# Side-chain chemistry at a nanobody interface with HicA

The site considered here on HicA, a toxin from Campylobacterales, poses a problem of mixed chemistry. Hydrophobic and aromatic side chains from helix and strands lie close to lysines, a histidine and acidic residues. A binder must cover the nonpolar surface while leaving the polar groups with partners or access to water. All structures and outcomes described here come from computation, and none has been measured.

The target sequence is: MASKDKLLKRIQNNPKAVSFADLQKLLEYNGFVLDRVKGSHHTFYKGDITFTIPYRKPVKEIYVKIALKFIQGDNQ

The starting binder, a nanobody of 113 residues, is: QVQLVESGGGLVQPGRSLRLSCAASGYTYSIYYEAWYRQAPGKQRELVASIISRVSPDYADSVKGRFTISRDNGKNTVYLQMNSLKPEDTAVYYCNVNAEDYWGQGTQVTVSS

Residues are numbered sequentially along each chain, without an antibody numbering scheme. Mutations always refer to the binder. Each variant is built on, and compared with, the best design so far, called the template.

## CDR1 and CDR2 across the strands and helix

The first variant is Y29F+I52L. In CDR1, Y29 rests on the target's strand residues H41 and T52, while in CDR2, I52 lies against its helical I66, K69 and F70. The variant outperforms the starting design in silico and becomes the template. F29 keeps the tyrosine's partners and adds target K38, and L52 keeps those of the isoleucine. Shedding a hydroxyl or moving a branch point may improve the fit, but the two effects cannot be separated.

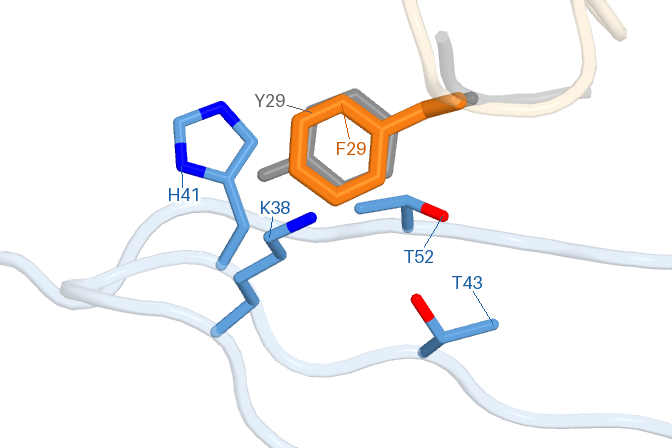
Y29F beside target K38, H41, T43 and T52, with the old side chain in gray, the new one in orange and target residues in blue. Here and below, any dashes link polar atoms that lie close in one sampled model; only those that persist from model to model count as bonds in the text.

Y32W enlarges a CDR1 residue that touches target F51, T52, I66 and F70 and hydrogen-bonds to the T52 backbone. Computed binding goes down. The tryptophan reaches target T50 and Y63 but gives up F70 and the hydrogen bond, which suggests that extra ring area cannot replace a well-placed hydroxyl.

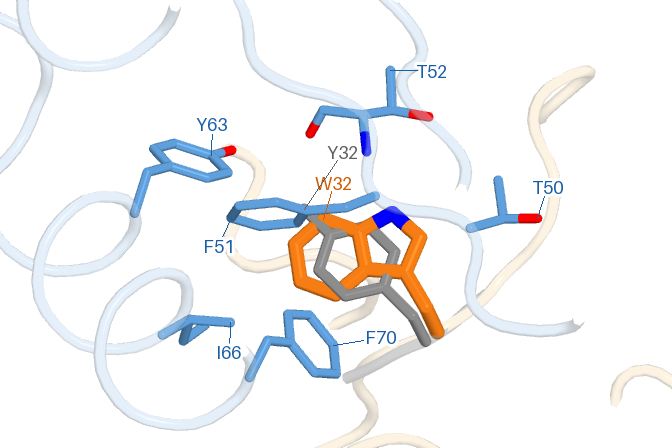
Y32W with target T50, F51, T52, Y63, I66 and F70.

Y33N+V55H alters a CDR1 tyrosine that leans on target I66 and a CDR2 valine that only grazes target K69 and D74. The pair is expected to reduce affinity sharply. H55 meets target K69 and F70 and hydrogen-bonds to the K69 backbone, and binder S53 gains F70. However, N33 hardly reaches I66, and binder S30 leaves target T50. The missing ring may outweigh the gains, although neither mutation is isolated.

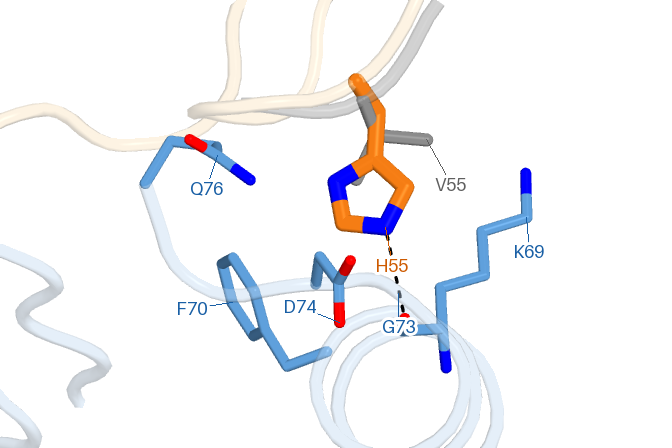
V55H with target K69, F70, G73, D74 and Q76.

In S30T+S56D, the CDR1 serine contacts target T50, and the CDR2 serine forms hydrogen bonds with target D74. This variant underperforms badly in silico. T30 still touches T50, but D56 has no lasting partner, and binder F29 loses target K38, H41 and T52. Repulsion between D56 and D74 could contribute, as could a disturbance of CDR1 by the added methyl group.

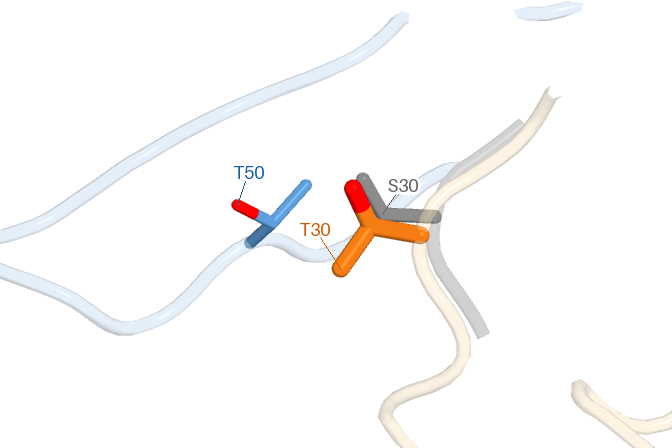
S30T with target T50.

## The aromatic centre of the interface

Y33V replaces the ring beside target I66 with a small, branched hydrocarbon. Computed binding falls steeply. V33 touches target I62, Y63 and I66, but the nanobody sits differently: its I31 engages target T50 and T52 and its L47 meets I62, while F29 loses its partners. The tyrosine may help set the binder's orientation, which new local contacts do not make up for.

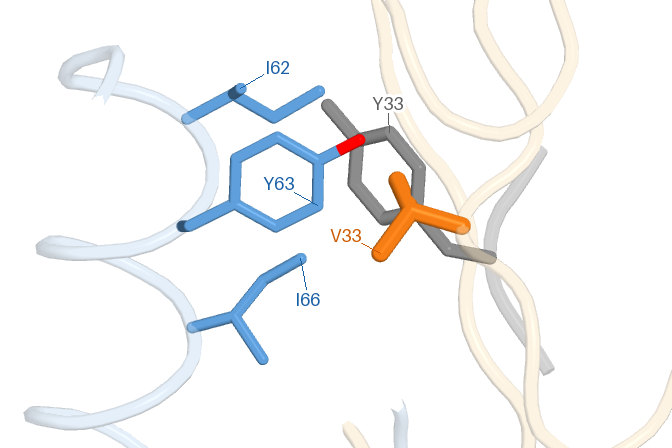
Y33V with target I62, Y63 and I66, the old binder superimposed on the new pose.

L52Y puts an aromatic ring where leucine meets target I66, K69 and F70. A large reduction in affinity is expected. Y52 trades K69 for target F51 and hydrogen-bonds to the target's T52 backbone, previously the partner of binder Y32. The nanobody moves, Y32 gains target H41 and Y63, and F29 and S30 lose strand contacts. The ring probably cannot fit without displacing its neighbours.

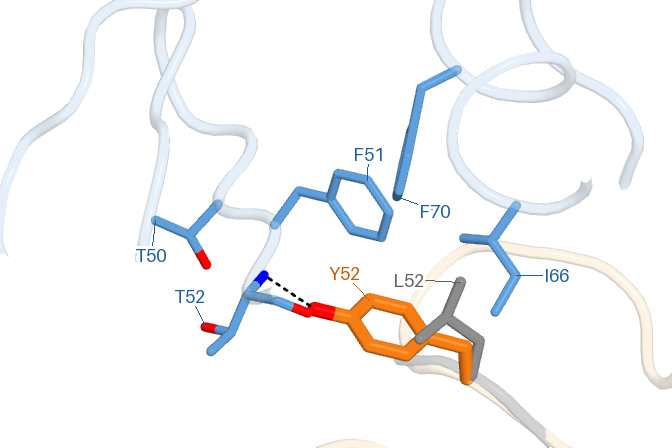
L52Y with target T50, F51, T52, I66 and F70, the old binder overlaid on the new pose.

Y32S keeps a hydroxyl but removes the ring that spans target F51, T52, I66 and F70. The variant underperforms the template by a wide margin in silico, and no reliable binding arrangement emerges. Serine is presumably too short either to fill the space or to reach the T52 backbone.

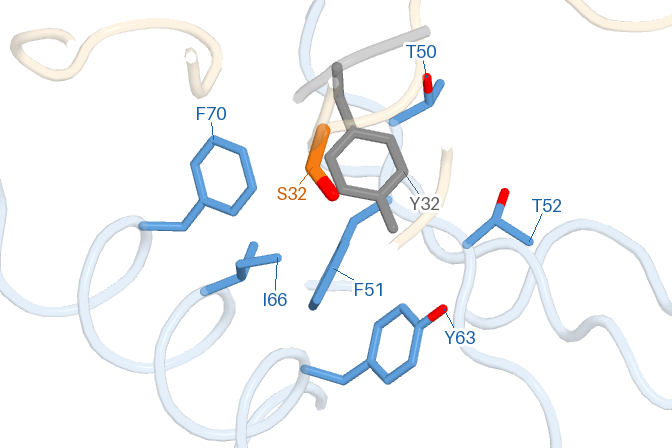
Y32S with target T50, F51, T52, Y63, I66 and F70.

L52F+S53E changes the leucine against target I66, K69 and F70, together with a serine that just brushes F70. Computed binding drops substantially. The binder's placement is too uncertain for contacts to be read. Crowding by a ring would agree with L52Y, but a charge beside F70 could also be costly.

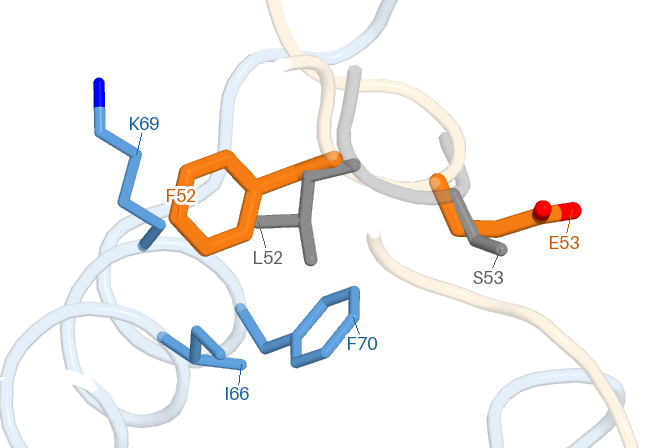
L52F+S53E with target I66, K69 and F70.

## The polar rim

T28E changes a CDR1 threonine that has no persistent contact with the target. It is expected to enhance affinity, and the variant becomes the template. E28 forms a salt bridge with target K38. The longer, acidic side chain probably helps by supplying a countercharge from a previously unused position.

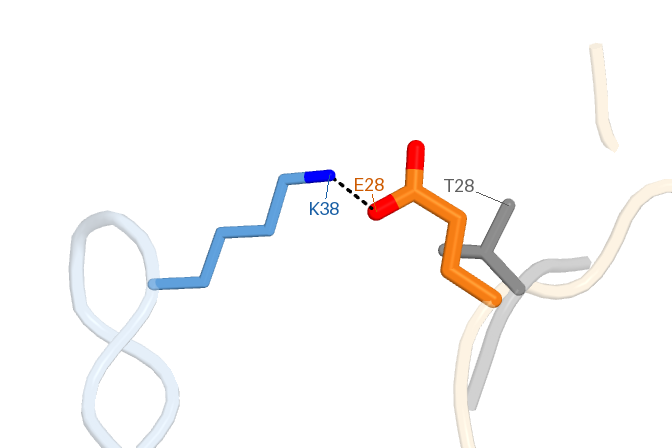
T28E with target K38.

E28L+S56N replaces that glutamate, along with the serine that hydrogen-bonds to target D74 and now also touches Q76. Computed binding goes down. L28 lies against target K38 but cannot pair with its charge, N56 is disengaged, and binder Y33 loses a contact with target I62. Given T28E, the lost salt bridge is a likely contributor.

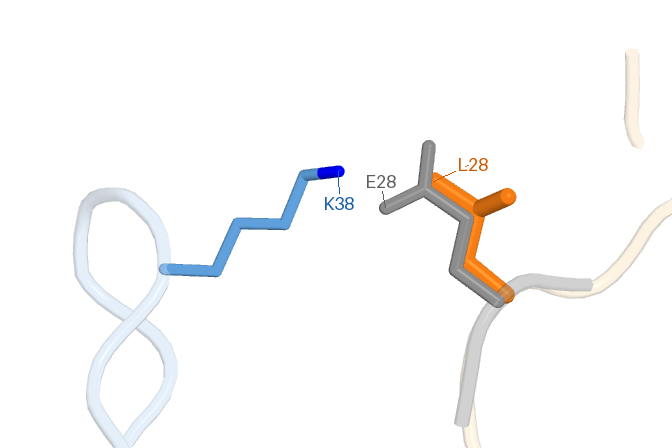
E28L with target K38.

S56R+D58G removes the same serine from target D74 and Q76, and also an aspartate in CDR2 that forms a salt bridge with target K69. Expected affinity is essentially unchanged, so the template stays. R56 hydrogen-bonds to the D74 backbone, and G58 makes no stable contact. Either the original interactions matter little or the two mutations offset each other.

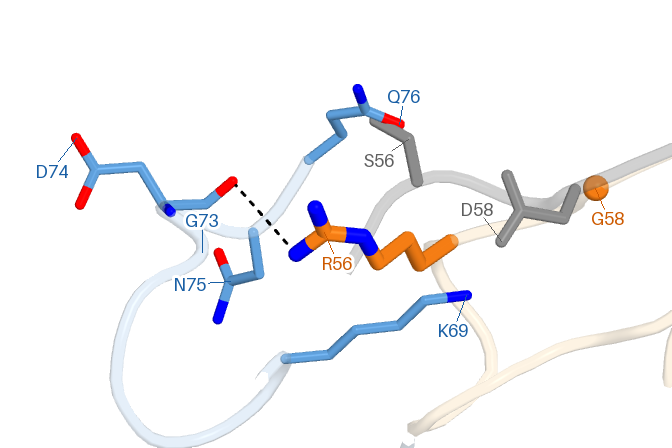
S56R+D58G with target K69, G73, D74, N75 and Q76.

## The F70 patch and its neighbouring strands

Y32G+L52M alters two residues that share target I66 and F70, with Y32 also reaching F51 and T52, and L52 reaching K69. In silico, the variant severely underperforms. M52 retains the leucine's partners, but G32 only skims target I49, T50 and F70. The binder is repositioned, and its E28 and F29 lose target K38, with F29 also leaving H41. In light of Y32S, the absent ring is the likelier cause.

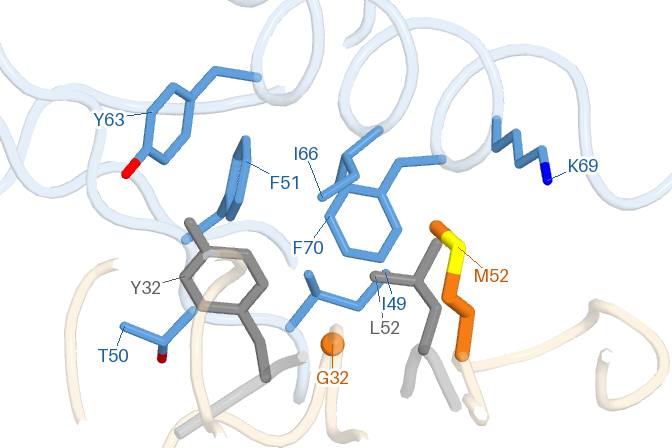
Y32G+L52M with target I49, T50, F51, Y63, I66, K69 and F70.

F29Q+S30A acts on CDR1, where F29 covers target R36, K38, H41 and T52 in this template and S30 meets T50. Computed binding goes down markedly. Q29 keeps only T52, and A30 scarcely reaches T50. Binder Y33 also loses target I62, and binder E100 no longer rests against H41. A flexible amide probably covers this surface less well than a flat ring, though the alanine may share the cost.

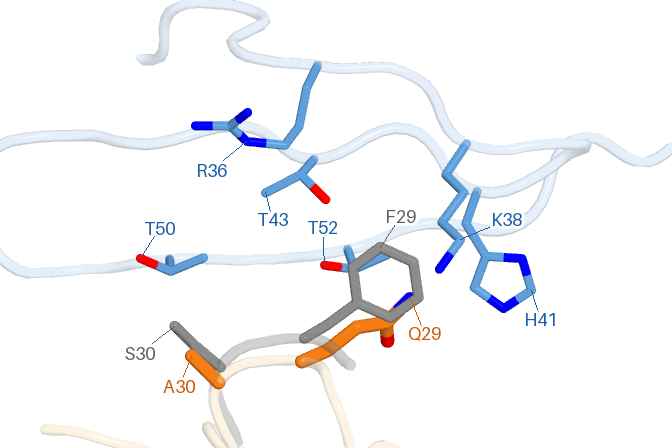
F29Q+S30A with target R36, K38, H41, T43, T50 and T52.

Y32W returns on the template carrying E28, where the tyrosine still contacts target F51, T52, I66 and F70. Once again, it is expected to reduce affinity. W32 gains T50 and Y63 at the expense of F70 and the T52 hydrogen bond, so the added salt bridge does not appear to alter this position's preference.

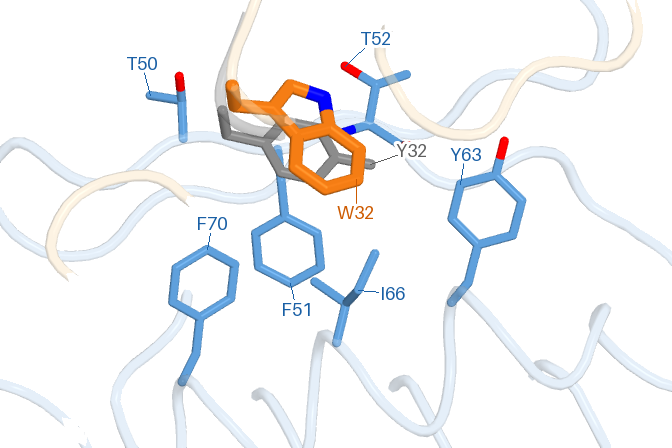
Y32W on the E28 template, with target T50, F51, T52, Y63, I66 and F70.

S53I+S56G replaces two CDR2 serines, one at the edge of target F70 and the other engaged with target D74 and Q76. The variant outperforms the template in silico and takes its place. I53 now lies against F70, while G56 has no lasting contact and binder Y33 loses target I62. Better nonpolar coverage of F70 is a plausible reason, but glycine's backbone freedom could also help. The serine's hydrogen bonds to D74 appear dispensable here.

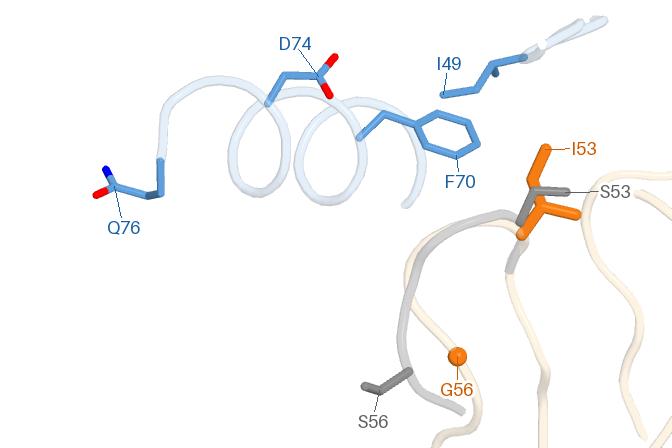
S53I+S56G with target I49, F70, D74 and Q76.

Y32E places a carboxylate where the tyrosine meets target F51, I66, F70 and the T52 backbone. Computed binding falls a long way. E32 touches only target T50, binder I53 leaves F70, and the salt bridge from binder D58 to K69 breaks. Binder S30, Y33 and R54 make new interactions that do not compensate. A charge is probably ill suited to this largely nonpolar space.

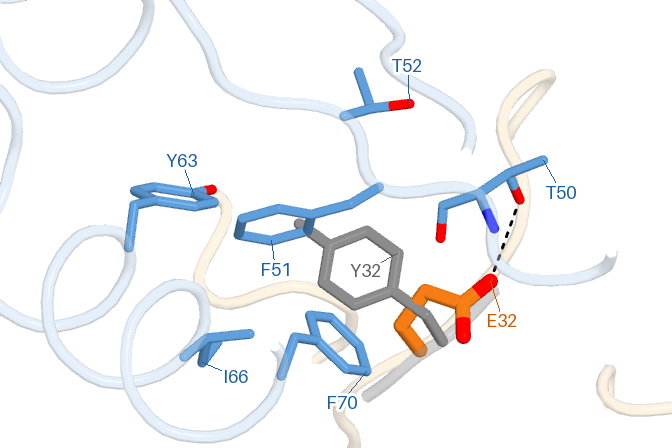
Y32E with target T50, F51, T52, Y63, I66 and F70.

## CDR3 and the neighbouring loops

E100L changes a CDR3 glutamate that rests against target H41 and hydrogen-bonds to it. The mutation is expected to reduce affinity. L100 makes only glancing contact with target H41, P54 and Y63, so it seems to surrender a polar interaction without gaining a close hydrophobic fit.

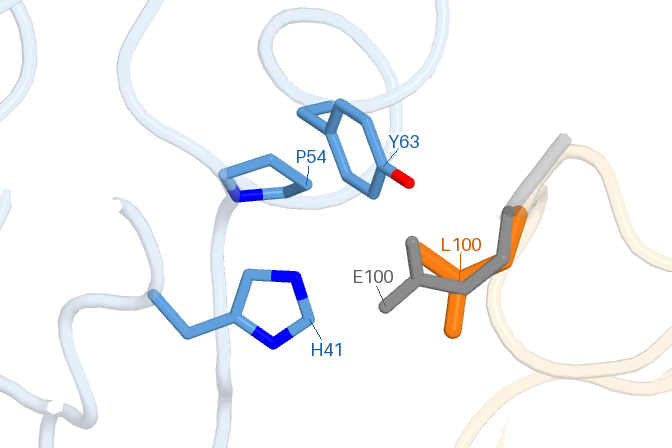
E100L with target H41, P54 and Y63.

Y32A+L52V shortens both the tyrosine against target F51, T52, I66 and F70 and the leucine against I66, K69 and F70. The pair underperforms heavily in silico. A32 keeps F51 and F70, and V52 only F70. Binder S30 leaves target T50, A99 loses a backbone hydrogen bond to target K60, and E100 no longer lies against H41. An underfilled centre may loosen the surrounding loops.

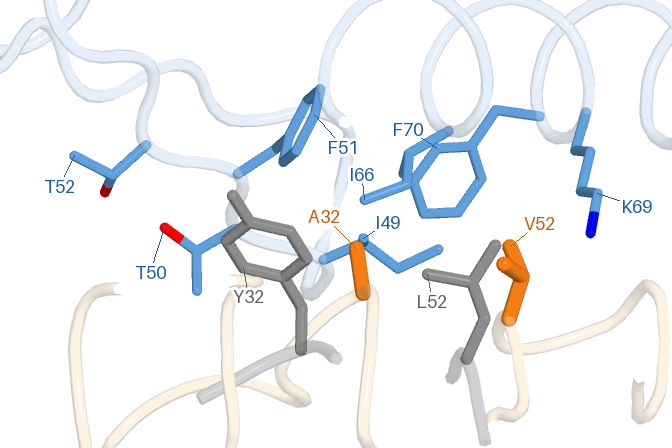
Y32A+L52V with target I49, T50, F51, T52, I66, K69 and F70.

D58Q+E100T neutralizes the aspartate paired with target K69 and the glutamate bonded to target H41. Computed binding goes down sharply, and the complex cannot be modelled with confidence. Since D58G was tolerated alongside S56R and E100L was unfavorable alone, losing the glutamate may contribute, but no contacts are available to explain the size of the drop.

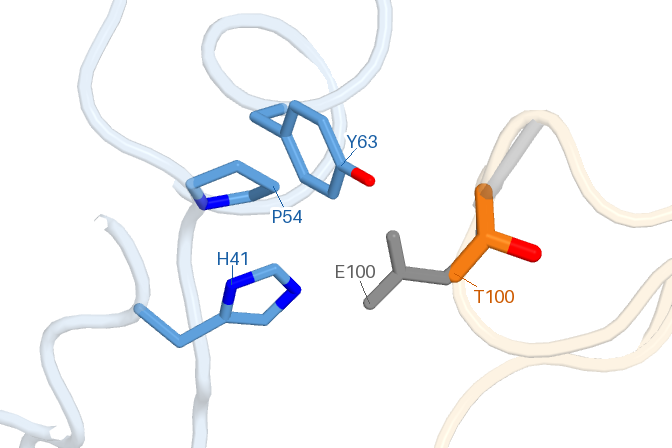
E100T with target H41, P54 and Y63, the variant superimposed on the earlier design's pose.

## What the HicA surface asks of a binder

The best design carries T28E+Y29F+I52L+S53I+S56G. It far outperforms the starting nanobody in silico, and its interface is predicted with confidence.

Its sequence is: QVQLVESGGGLVQPGRSLRLSCAASGYEFSIYYEAWYRQAPGKQRELVASILIRVGPDYADSVKGRFTISRDNGKNTVYLQMNSLKPEDTAVYYCNVNAEDYWGQGTQVTVSS

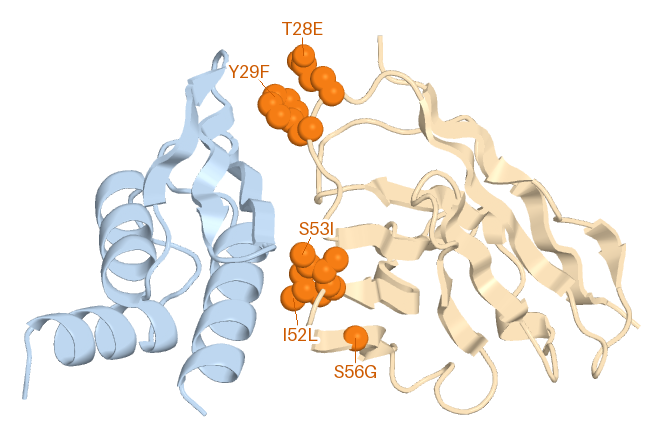
The final complex, with the target in pale blue, the binder in pale orange and side chains that differ from the start as orange spheres.

The predictions favor a centre built on binder Y32, whose ring spans target F51, I66 and F70 and which hydrogen-bonds to the T52 backbone. Larger, smaller and charged replacements all lower computed binding. They also favor Y33 beside target I66, and aliphatic side chains around F70: leucine at binder position 52 and isoleucine at 53, each introduced alongside another mutation.

On the strands, the predictions favor a ring at binder position 29 over target K38, H41 and T52, with S30 retained beside T50. At the rim they favor glutamates at 28 and 100, facing target K38 and H41 respectively. Binder positions 56 and 58 appear more permissive. The salt bridge from binder R54 to target D48 and the backbone hydrogen bonds from N98 and A99 to target Y63 persist, but these positions remain untested.

The changes to avoid, on this computed evidence, are removing the rings at binder positions 29, 32 or 33, adding one at 52, giving up either glutamate and possibly placing an acid near target D74. New contacts offer little predicted benefit when they pull CDR1 away from the strands.